Designing a minibinder against Capnocytophaga PilA

The binder covers a mixed surface on PilA, the major pilin of type IV pili from Capnocytophaga. It spans helices, strands and loops, where aliphatic and aromatic side chains lie beside acidic ones.

Target sequence: MKRLKRNLHFIFVFLLATACRVSDTSSEATQVVKVEDRYEMTLPNSLTSQNNLYEEASLQYGNGKSELFVAVIDEDRKELNEVLYQVLKDSLHIKNKKAFVKSFGLKDYFSICKKGWAEAKMMRPTDKQITETTINKYPAVVVETTETVNGIGVFYVVAIVETKKTYYQVFTWTLASKKEKNYQQMKDIINSLKEL

Starting binder, 77 residues: MIDLRSLDENNSGSFRARERRALRFIDSVDGFTEVEQKLAIVFFLFGPDFRFPPGNAEFQRLFDRVAALAQEYLRRQ

In silico complex, binder last:
């Protein structure tokens, strides 16, 4: 397993020294990354495509020098609602499928995400770290938190976004020590989500 | 570099990953009834503290038993 080498994350001390010499401009050029015909994100040009961040993600980008990483999970609402209905209909005595499906929303999806994050020991955001908002007029929940993960300080900016068709989990993360340097780009990234 | 797979290979925040883990658990237990399979999915989606509304004591007892099996399965992973 790749994580068995997790202490060998290639963020060598050498990268820290190199980072001290990198010119950081807030107006860095950007690229639009389109995921099939489903959605797009606007990412800094310095990020490149990855395949080792999360297998289930439909978008994975990162930069080892800046230690800034992005992963997006998009989940079809019709498929989710069908599974929820089939597994719960008898035990909850659901008589009206449409009413049940309508009752499931962003807060319920976010609750599922939080449980997974806690079980994975990835993050356990407090209420102060959670903001209900909109992203491009889509209902959203934004989480900003610093966690210690396997002995490593990690800063997260995460958006959980509800559209008509889709739930998105937009993850951005960096080393806790690079929070100040990367924070604005992380905010710009999550706010760039556009459903197609 | 930290990736999300390295942080949790058995539990991500995605619905698809939780459903897939539930199906692997279900396949690991010979003779699960259809009801028990559905309760296993409920466990992987909502966790061990899930509670059915009042009037569902039989489902709650079955869920608690399936959840115990799932927790043991996860401990061995």
């Amino acid at each position: 397993m790749k994580r068995l080498k997790r202490n060998l994350h290639f963020i060598f001390v050498f990268l820290l020294a190199t980072a001290c010499r990198v010119s950081d401009t807030s107006s860095e050029a950007t690229q639009v990354v389109k995921v099939e015909d489903r959605y797009e994100m606007t990412l800094p040009n310095s990020l490149t495509s990855q395949n080792n961040l999360y297998e289930e993600a439909s978008l994975q980008y990162g930069n080892g020098k800046s230690e800034l990483f992005v992963a997006v999970i998009d989940e079809d609402r019709k498929e989710l609602n069908e599974v929820l209905y089939q597994v719960l209909k008898d035990s909850l005595h659901i008589k009206n499928k449409k009413a049940f499906v309508k009752s499931f929303g962003l807060k319920d999806y976010f609750s599922i995400c939080k449980k997974g994050w806690a079980e994975a020991k990835m993050m356990r955001p407090t209420d102060k770290q959670i903001t209900e908002t909109t992203i491009n007029k889509y209902p959203a929940v934004v989480v900003e938190t610093t966690e210690t993960v396997n002995g490593i300080g990690v800063f997260y900016v995460v958006a959980i976004v509800e559209t008509k068709k889709t739930y998105y989990q937009v993850f951005t993360w960096t080393l806790a020590s690079k929070k100040e340097k990367n924070y604005q780009q992380m905010k710009d990234i999550i706010n760039s989500l556009k459903e197609l | 570099m930290i990736d999300l797979r390295s942080l949790d290979e058995n539990n991500s925040g995605s619905f698809r990953a939780r459903e897939r883990r539930a199906l692997r658990f279900i396949d690991s237990v010979d003779g699960f009834t259809e009801v028990e399979q559905k309760l296993a999915i409920v466990f992987f989606l909502f966790g061990p503290d899930f509670r059915f509304p009042p009037g569902n004591a039989e489902f709650q007892r079955l869920f608690d038993r399936v959840a115990a099996l799932a927790q043991e399965y996860l401990r061995r992973q």

All structures and outcomes here come from computation, so they are plausible predictions that no experiment has checked. Each trial makes substitutions in the working design, the best binder so far, and is compared with it.

Q: Binder loop residue Asn56 hydrogen-bonds to target His93. What does Asn56Ala do?

A: The variant is a better predicted binder and becomes the working design. Ala56 only grazes target Ser91, and the binder shifts position. The local contacts do not explain the gain.

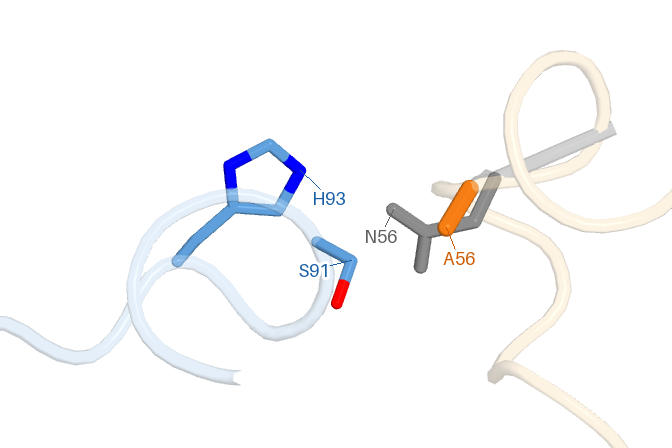
Asn56Ala near target Ser91 and His93, with the old side chain gray, the new one orange and target residues blue. Dashes in these pictures mark polar contacts in a single prediction; the text follows the consensus of the predictions, so the two can differ.

Q: Asn10, in the binder's first helix, just brushes target Ala120. How does Asn10Ile fare?

A: It comes out ahead in the prediction and is kept. The binder shifts, rearranging its N-terminal contacts, and Ile10 rests against target Met122, Phe171 and Trp173. A branched hydrocarbon probably suits this hydrophobic patch better than a polar amide.

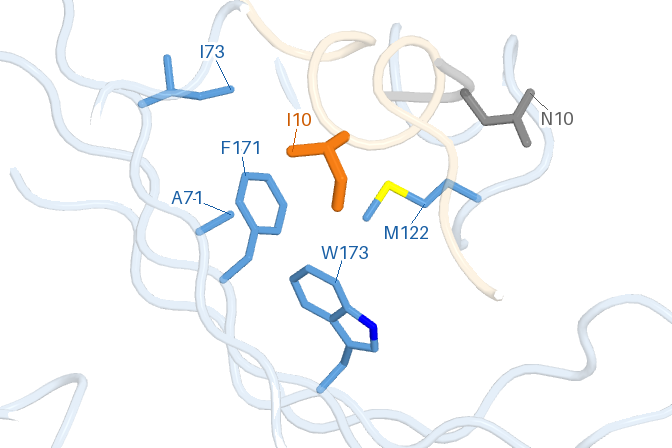
Asn10Ile with target Met122, Phe171 and Trp173, the old binder overlaid on the new pose.

Q: Ser12, in the same helix, lies against target Gly116 and hydrogen-bonds to its backbone. What follows from Ser12Ala?

A: Predicted binding is about the same, so Ser12 stays. Alanine keeps the contact without the hydrogen bond, suggesting that the hydroxyl adds little.

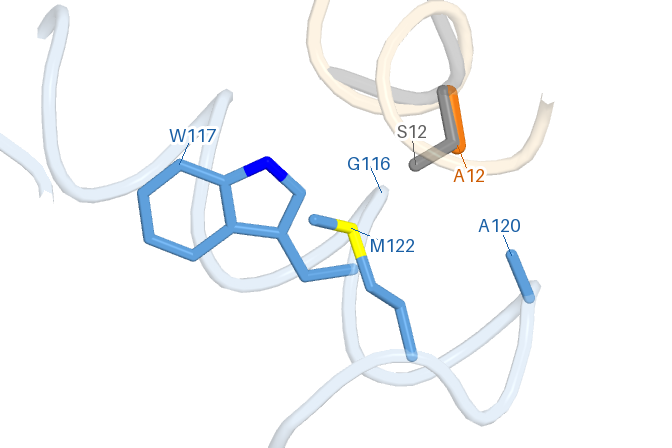
Ser12Ala beside target Gly116 and Trp117.

Q: Binder Glu19 (second helix) contacts target Val83, Leu45 (third helix) grazes target Leu84 and Ile112, and Phe59 (fourth helix) meets target Asp90 and Ser91. What about Glu19Tyr, Leu45Val and Phe59Tyr together?

A: This variant is predicted to bind more tightly, and all three carry forward. Both tyrosines keep the old partners, Val45 settles against target Ile112, and binder Phe46 gains target Leu88 and Phe104, though some N-terminal contacts go. The third helix may fit more snugly, but no single substitution can be credited.

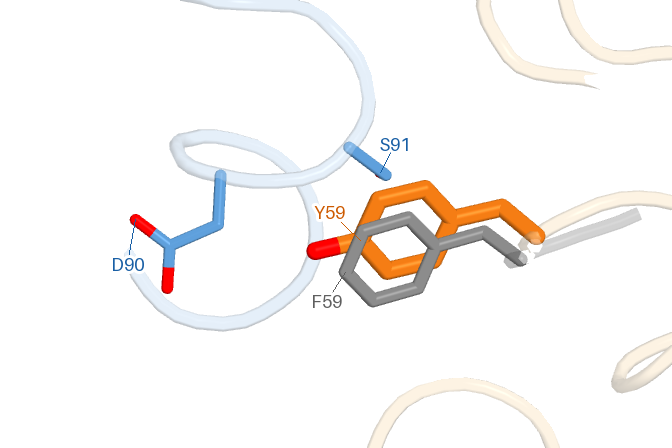
Phe59Tyr with target Asp90 and Ser91.

Q: In the binder's first helix, Asp8 has no stable partner, while Asn11 touches target Glu56 and hydrogen-bonds to its backbone. Binder Tyr59 lies on target Asp90 and Ser91. What do Asp8Phe, Asn11Arg and Tyr59Gly do?

A: They come out far behind in the prediction and are dropped. Phe8 reaches the hydrophobic patch and Arg11 moves to target Tyr54, while Gly59 holds nothing. Losing the tyrosine's packing and several contacts with target Glu56 may outweigh the gains.

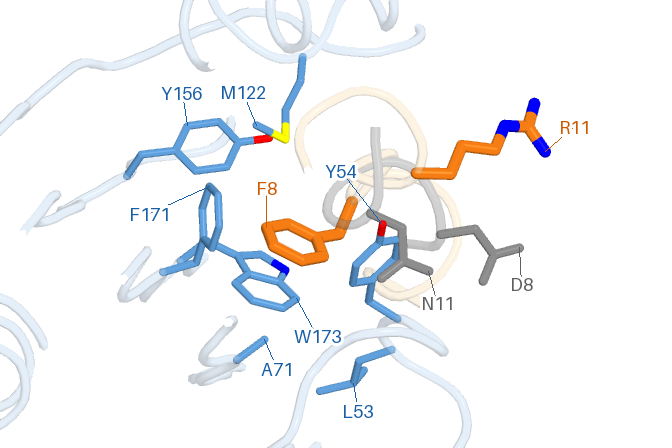
Asp8Phe and Asn11Arg with target Tyr54, Met122 and Trp173, the old binder overlaid on the new pose.

Q: Binder loop residue Arg5 touches target Gln50 and Phe69, and its backbone bonds to target Tyr54. What happens when Arg5Met joins Asn11Trp and Tyr59Asn, at the contacts with target Glu56, Asp90 and Ser91?

A: The result is a much poorer predicted binder and is discarded. Met5 disengages, Trp11 lies across target Tyr54, Glu56 and Ile73, and Asn59 retains only target Ser91. Lost hydrogen bonds at binder positions 5 and 11 may contribute.

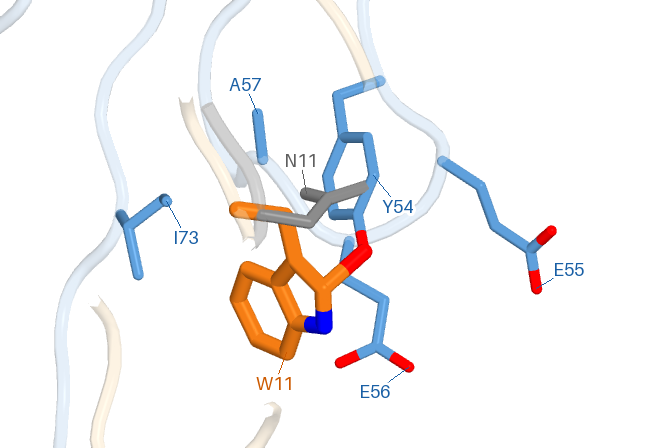
Asn11Trp among target Tyr54, Glu56 and Ile73.

Q: Binder Ile10 contacts target Tyr54, Met122, Phe171 and Trp173, Ser12 meets target Gly116, and Val45 meets target Ile112. How do Ile10Glu, Ser12Ala and Val45Leu fare?

A: The variant is predicted to bind more weakly and is set aside. The binder shifts, with Ala12 meeting target Tyr54 and Trp117, but Glu10 and Leu45 make only glancing contacts. Since Ser12Ala alone is neutral, the likelier causes are a charge at the hydrophobic patch and looser packing at binder position 45.

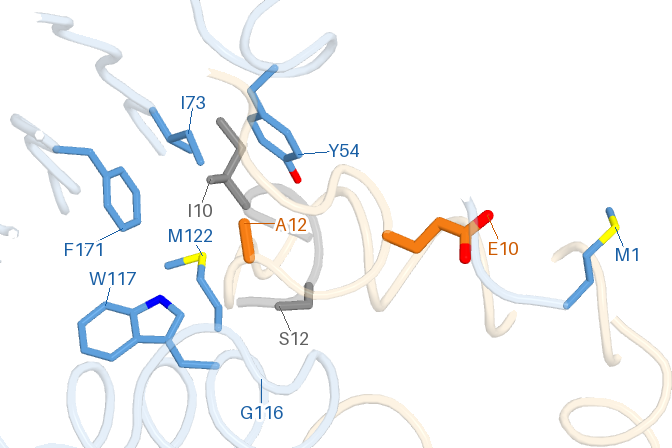
Ser12Ala and Ile10Glu near target Tyr54, Trp117 and Met122.

Q: Binder loop residue Ser14 touches target Glu56 and hydrogen-bonds to target Glu75. What does Ser14Tyr do?

A: It falls far behind in the prediction, so serine stays. The binder can no longer be placed reliably. Perhaps the ring cannot fit where the small hydroxyl does.

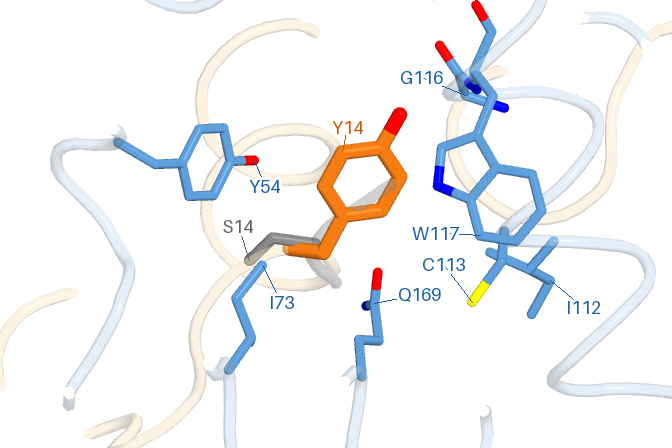
Ser14Tyr with target Tyr54, Ile73, Trp117 and Gln169.

Q: Binder loop residue Leu4 contacts target Phe69, Trp173, Thr174 and Leu175, with a backbone hydrogen bond to that tryptophan. What is the effect of Leu4Glu?

A: The prediction is about level, and the working design stands. Glu4 has no lasting contact, but binder Ile2, Arg5 and Ser6 gain partners, which may compensate.

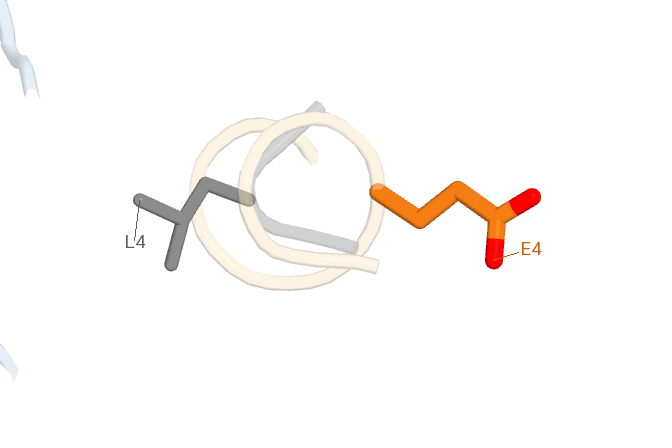
Leu4Glu, with the old binder overlaid on the new pose.

Q: Binder Asn11 bonds to the backbone of target Glu56. What does Asn11Asp do alone?

A: It gives a poorer predicted binder and is not kept. Asp11 hardly reaches target Glu56, and binder Ser14 loses its hold on target Glu56 and Glu75. Aspartate lacks the amide's hydrogen-bond donor and is probably repelled by these acids.

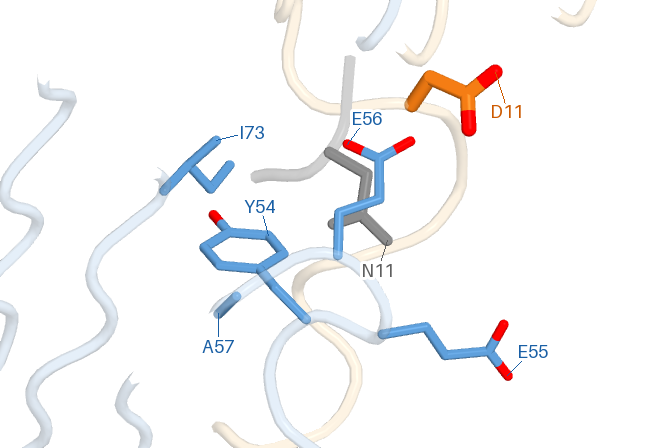
Asn11Asp beside target Glu55 and Glu56.

Q: Binder Asp8 makes no consistent contact. How does Asp8Pro fare?

A: Predicted binding hardly changes, so Asp8 remains. Pro8 touches target Met122, Tyr156 and Trp173, and its backbone bonds to target Tyr54. Contacts lost by binder Ser12, Phe15 and Phe46 may offset this.

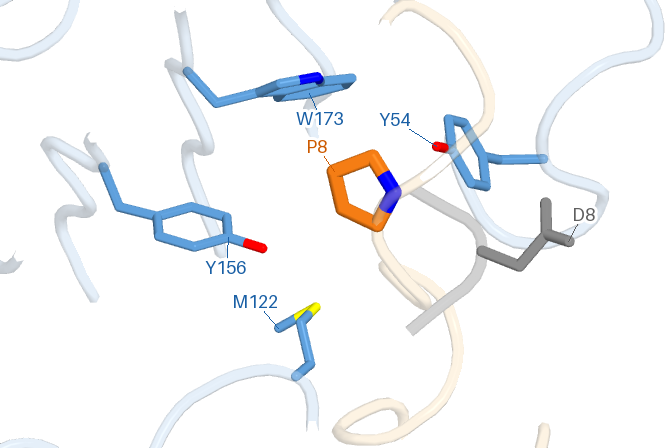
Asp8Pro with target Tyr54, Met122, Tyr156 and Trp173, the old binder overlaid on the new pose.

Q: Binder loop residue Leu7 rests on target Trp173, Asn11 bonds to target Glu56, and the backbone of first-helix Gly13 bonds to target Gln169. What comes of Leu7Tyr, Asn11Gly and Gly13Pro?

A: The variant is predicted to bind far more weakly and is dropped. No dependable binding arrangement emerges. Glycine and proline may disrupt the short helix, though the three effects cannot be separated.

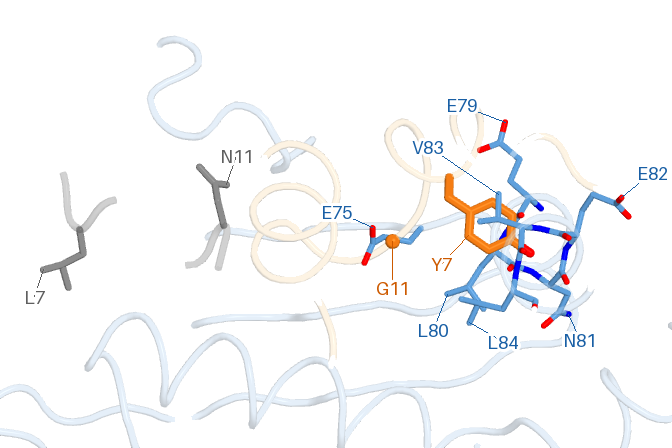
Leu7Tyr and Asn11Gly, overlaid on the earlier design's pose, with target Glu75, Glu79 and Val83.

Q: Binder Leu4 lies against the target strands around Phe69 and Trp173. What does Leu4Tyr do?

A: The two designs are roughly even in the prediction, and leucine stays. Like glutamate, tyrosine finds no stable partner, suggesting that these contacts are dispensable.

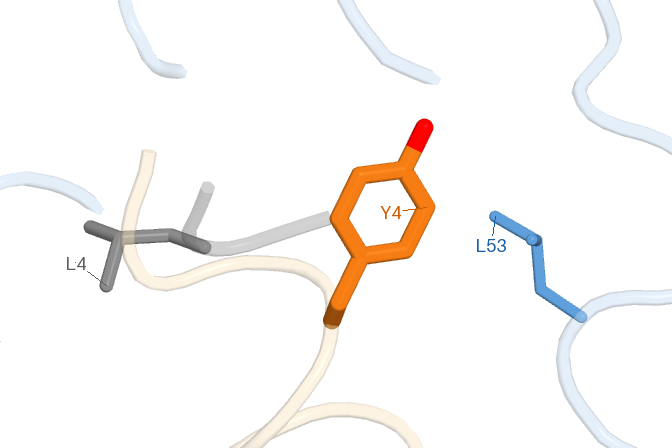
Leu4Tyr near target Leu53, the old binder overlaid on the new pose.

Q: Arg16, in the binder's second helix, forms salt bridges with target Glu56 and Glu75 and bonds to the target backbone. Binder Arg5 meets target Gln50, Tyr54 and Phe69, and binder Ile10 occupies the hydrophobic patch. What about Arg5Glu, Ile10Trp and Arg16Gln?

A: Together they make a much poorer predicted binder, and none is kept. The binder shifts, Glu5 disengages, and Trp10 leaves the patch for target Glu119. Gln16 hydrogen-bonds to target Glu75 and Glu79 but cannot form salt bridges. Lost positive charge and excess bulk at binder position 10 are both plausible causes.

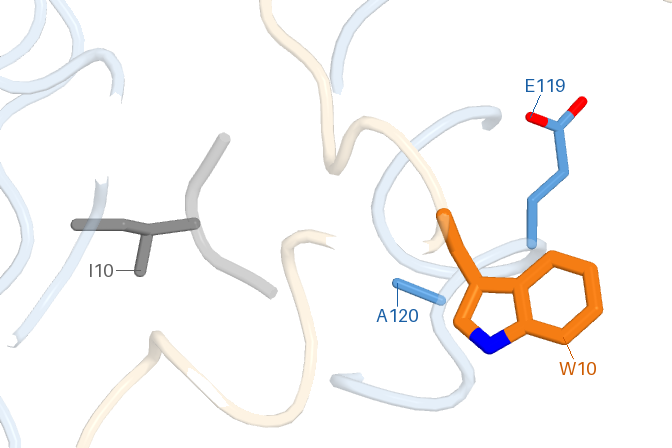
Ile10Trp with target Glu119 and Ala120, the old binder overlaid on the new pose.

Q: Binder Glu9, in the first helix, touches target Ala120 and Met122, Tyr19 touches target Val83, and Arg5 has the partners just described. How do Arg5Ser, Glu9Phe and Tyr19Lys fare?

A: They come out behind in the prediction and are not adopted. Ser5 keeps only target Phe69, Phe9 meets target Met122 and Tyr156, and Lys19 adds a salt bridge to target Glu79. Losing Arg5 may matter, but it is never changed alone.

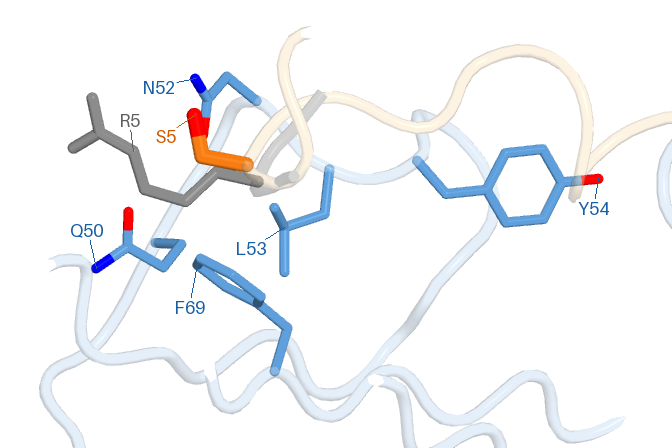
Arg5Ser with target Gln50, Tyr54 and Phe69.

The best design overall carries Asn10Ile, Glu19Tyr, Leu45Val, Asn56Ala and Phe59Tyr. It is a far better predicted binder than the starting design, with a confidently modelled interface.

Final sequence: MIDLRSLDEINSGSFRARYRRALRFIDSVDGFTEVEQKLAIVFFVFGPDFRFPPGAAEYQRLFDRVAALAQEYLRRQ

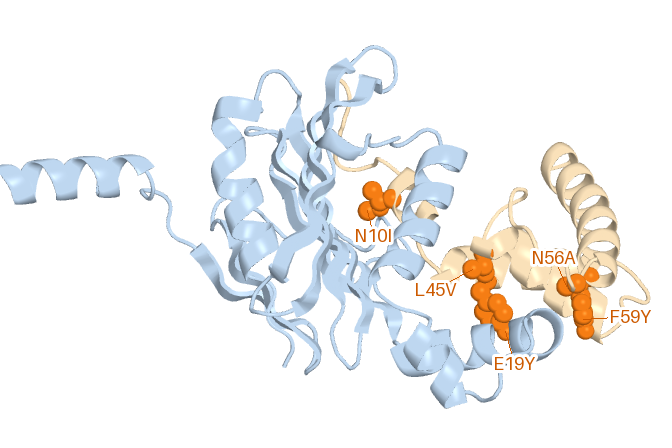
The final complex, with the target pale blue, the binder pale orange and substituted side chains as orange spheres.

Against this target, the predictions favor a medium-sized hydrophobic side chain at binder position 10, facing target Met122, Phe171 and Trp173. Near target Glu56 and Glu75, they favor keeping the binder's neutral amide at 11, small serine at 14 and, less certainly, arginine at 16. Along the target helices, binder Phe15, Val45 and Phe46 supply nonpolar packing, joined by Tyr19 and Tyr59, although the substitutions at 19, 45 and 59 are supported only as a group. Alanine is preferred to asparagine at binder position 56, while positions 4, 8 and 12 tolerate the single substitutions tried.

The predictions disfavor an acid at binder position 11 and a large ring at 14. Combined substitutions also caution against glutamate or tryptophan at 10, helix breakers at 11 and 13, and giving up Arg5 or the ring at 59.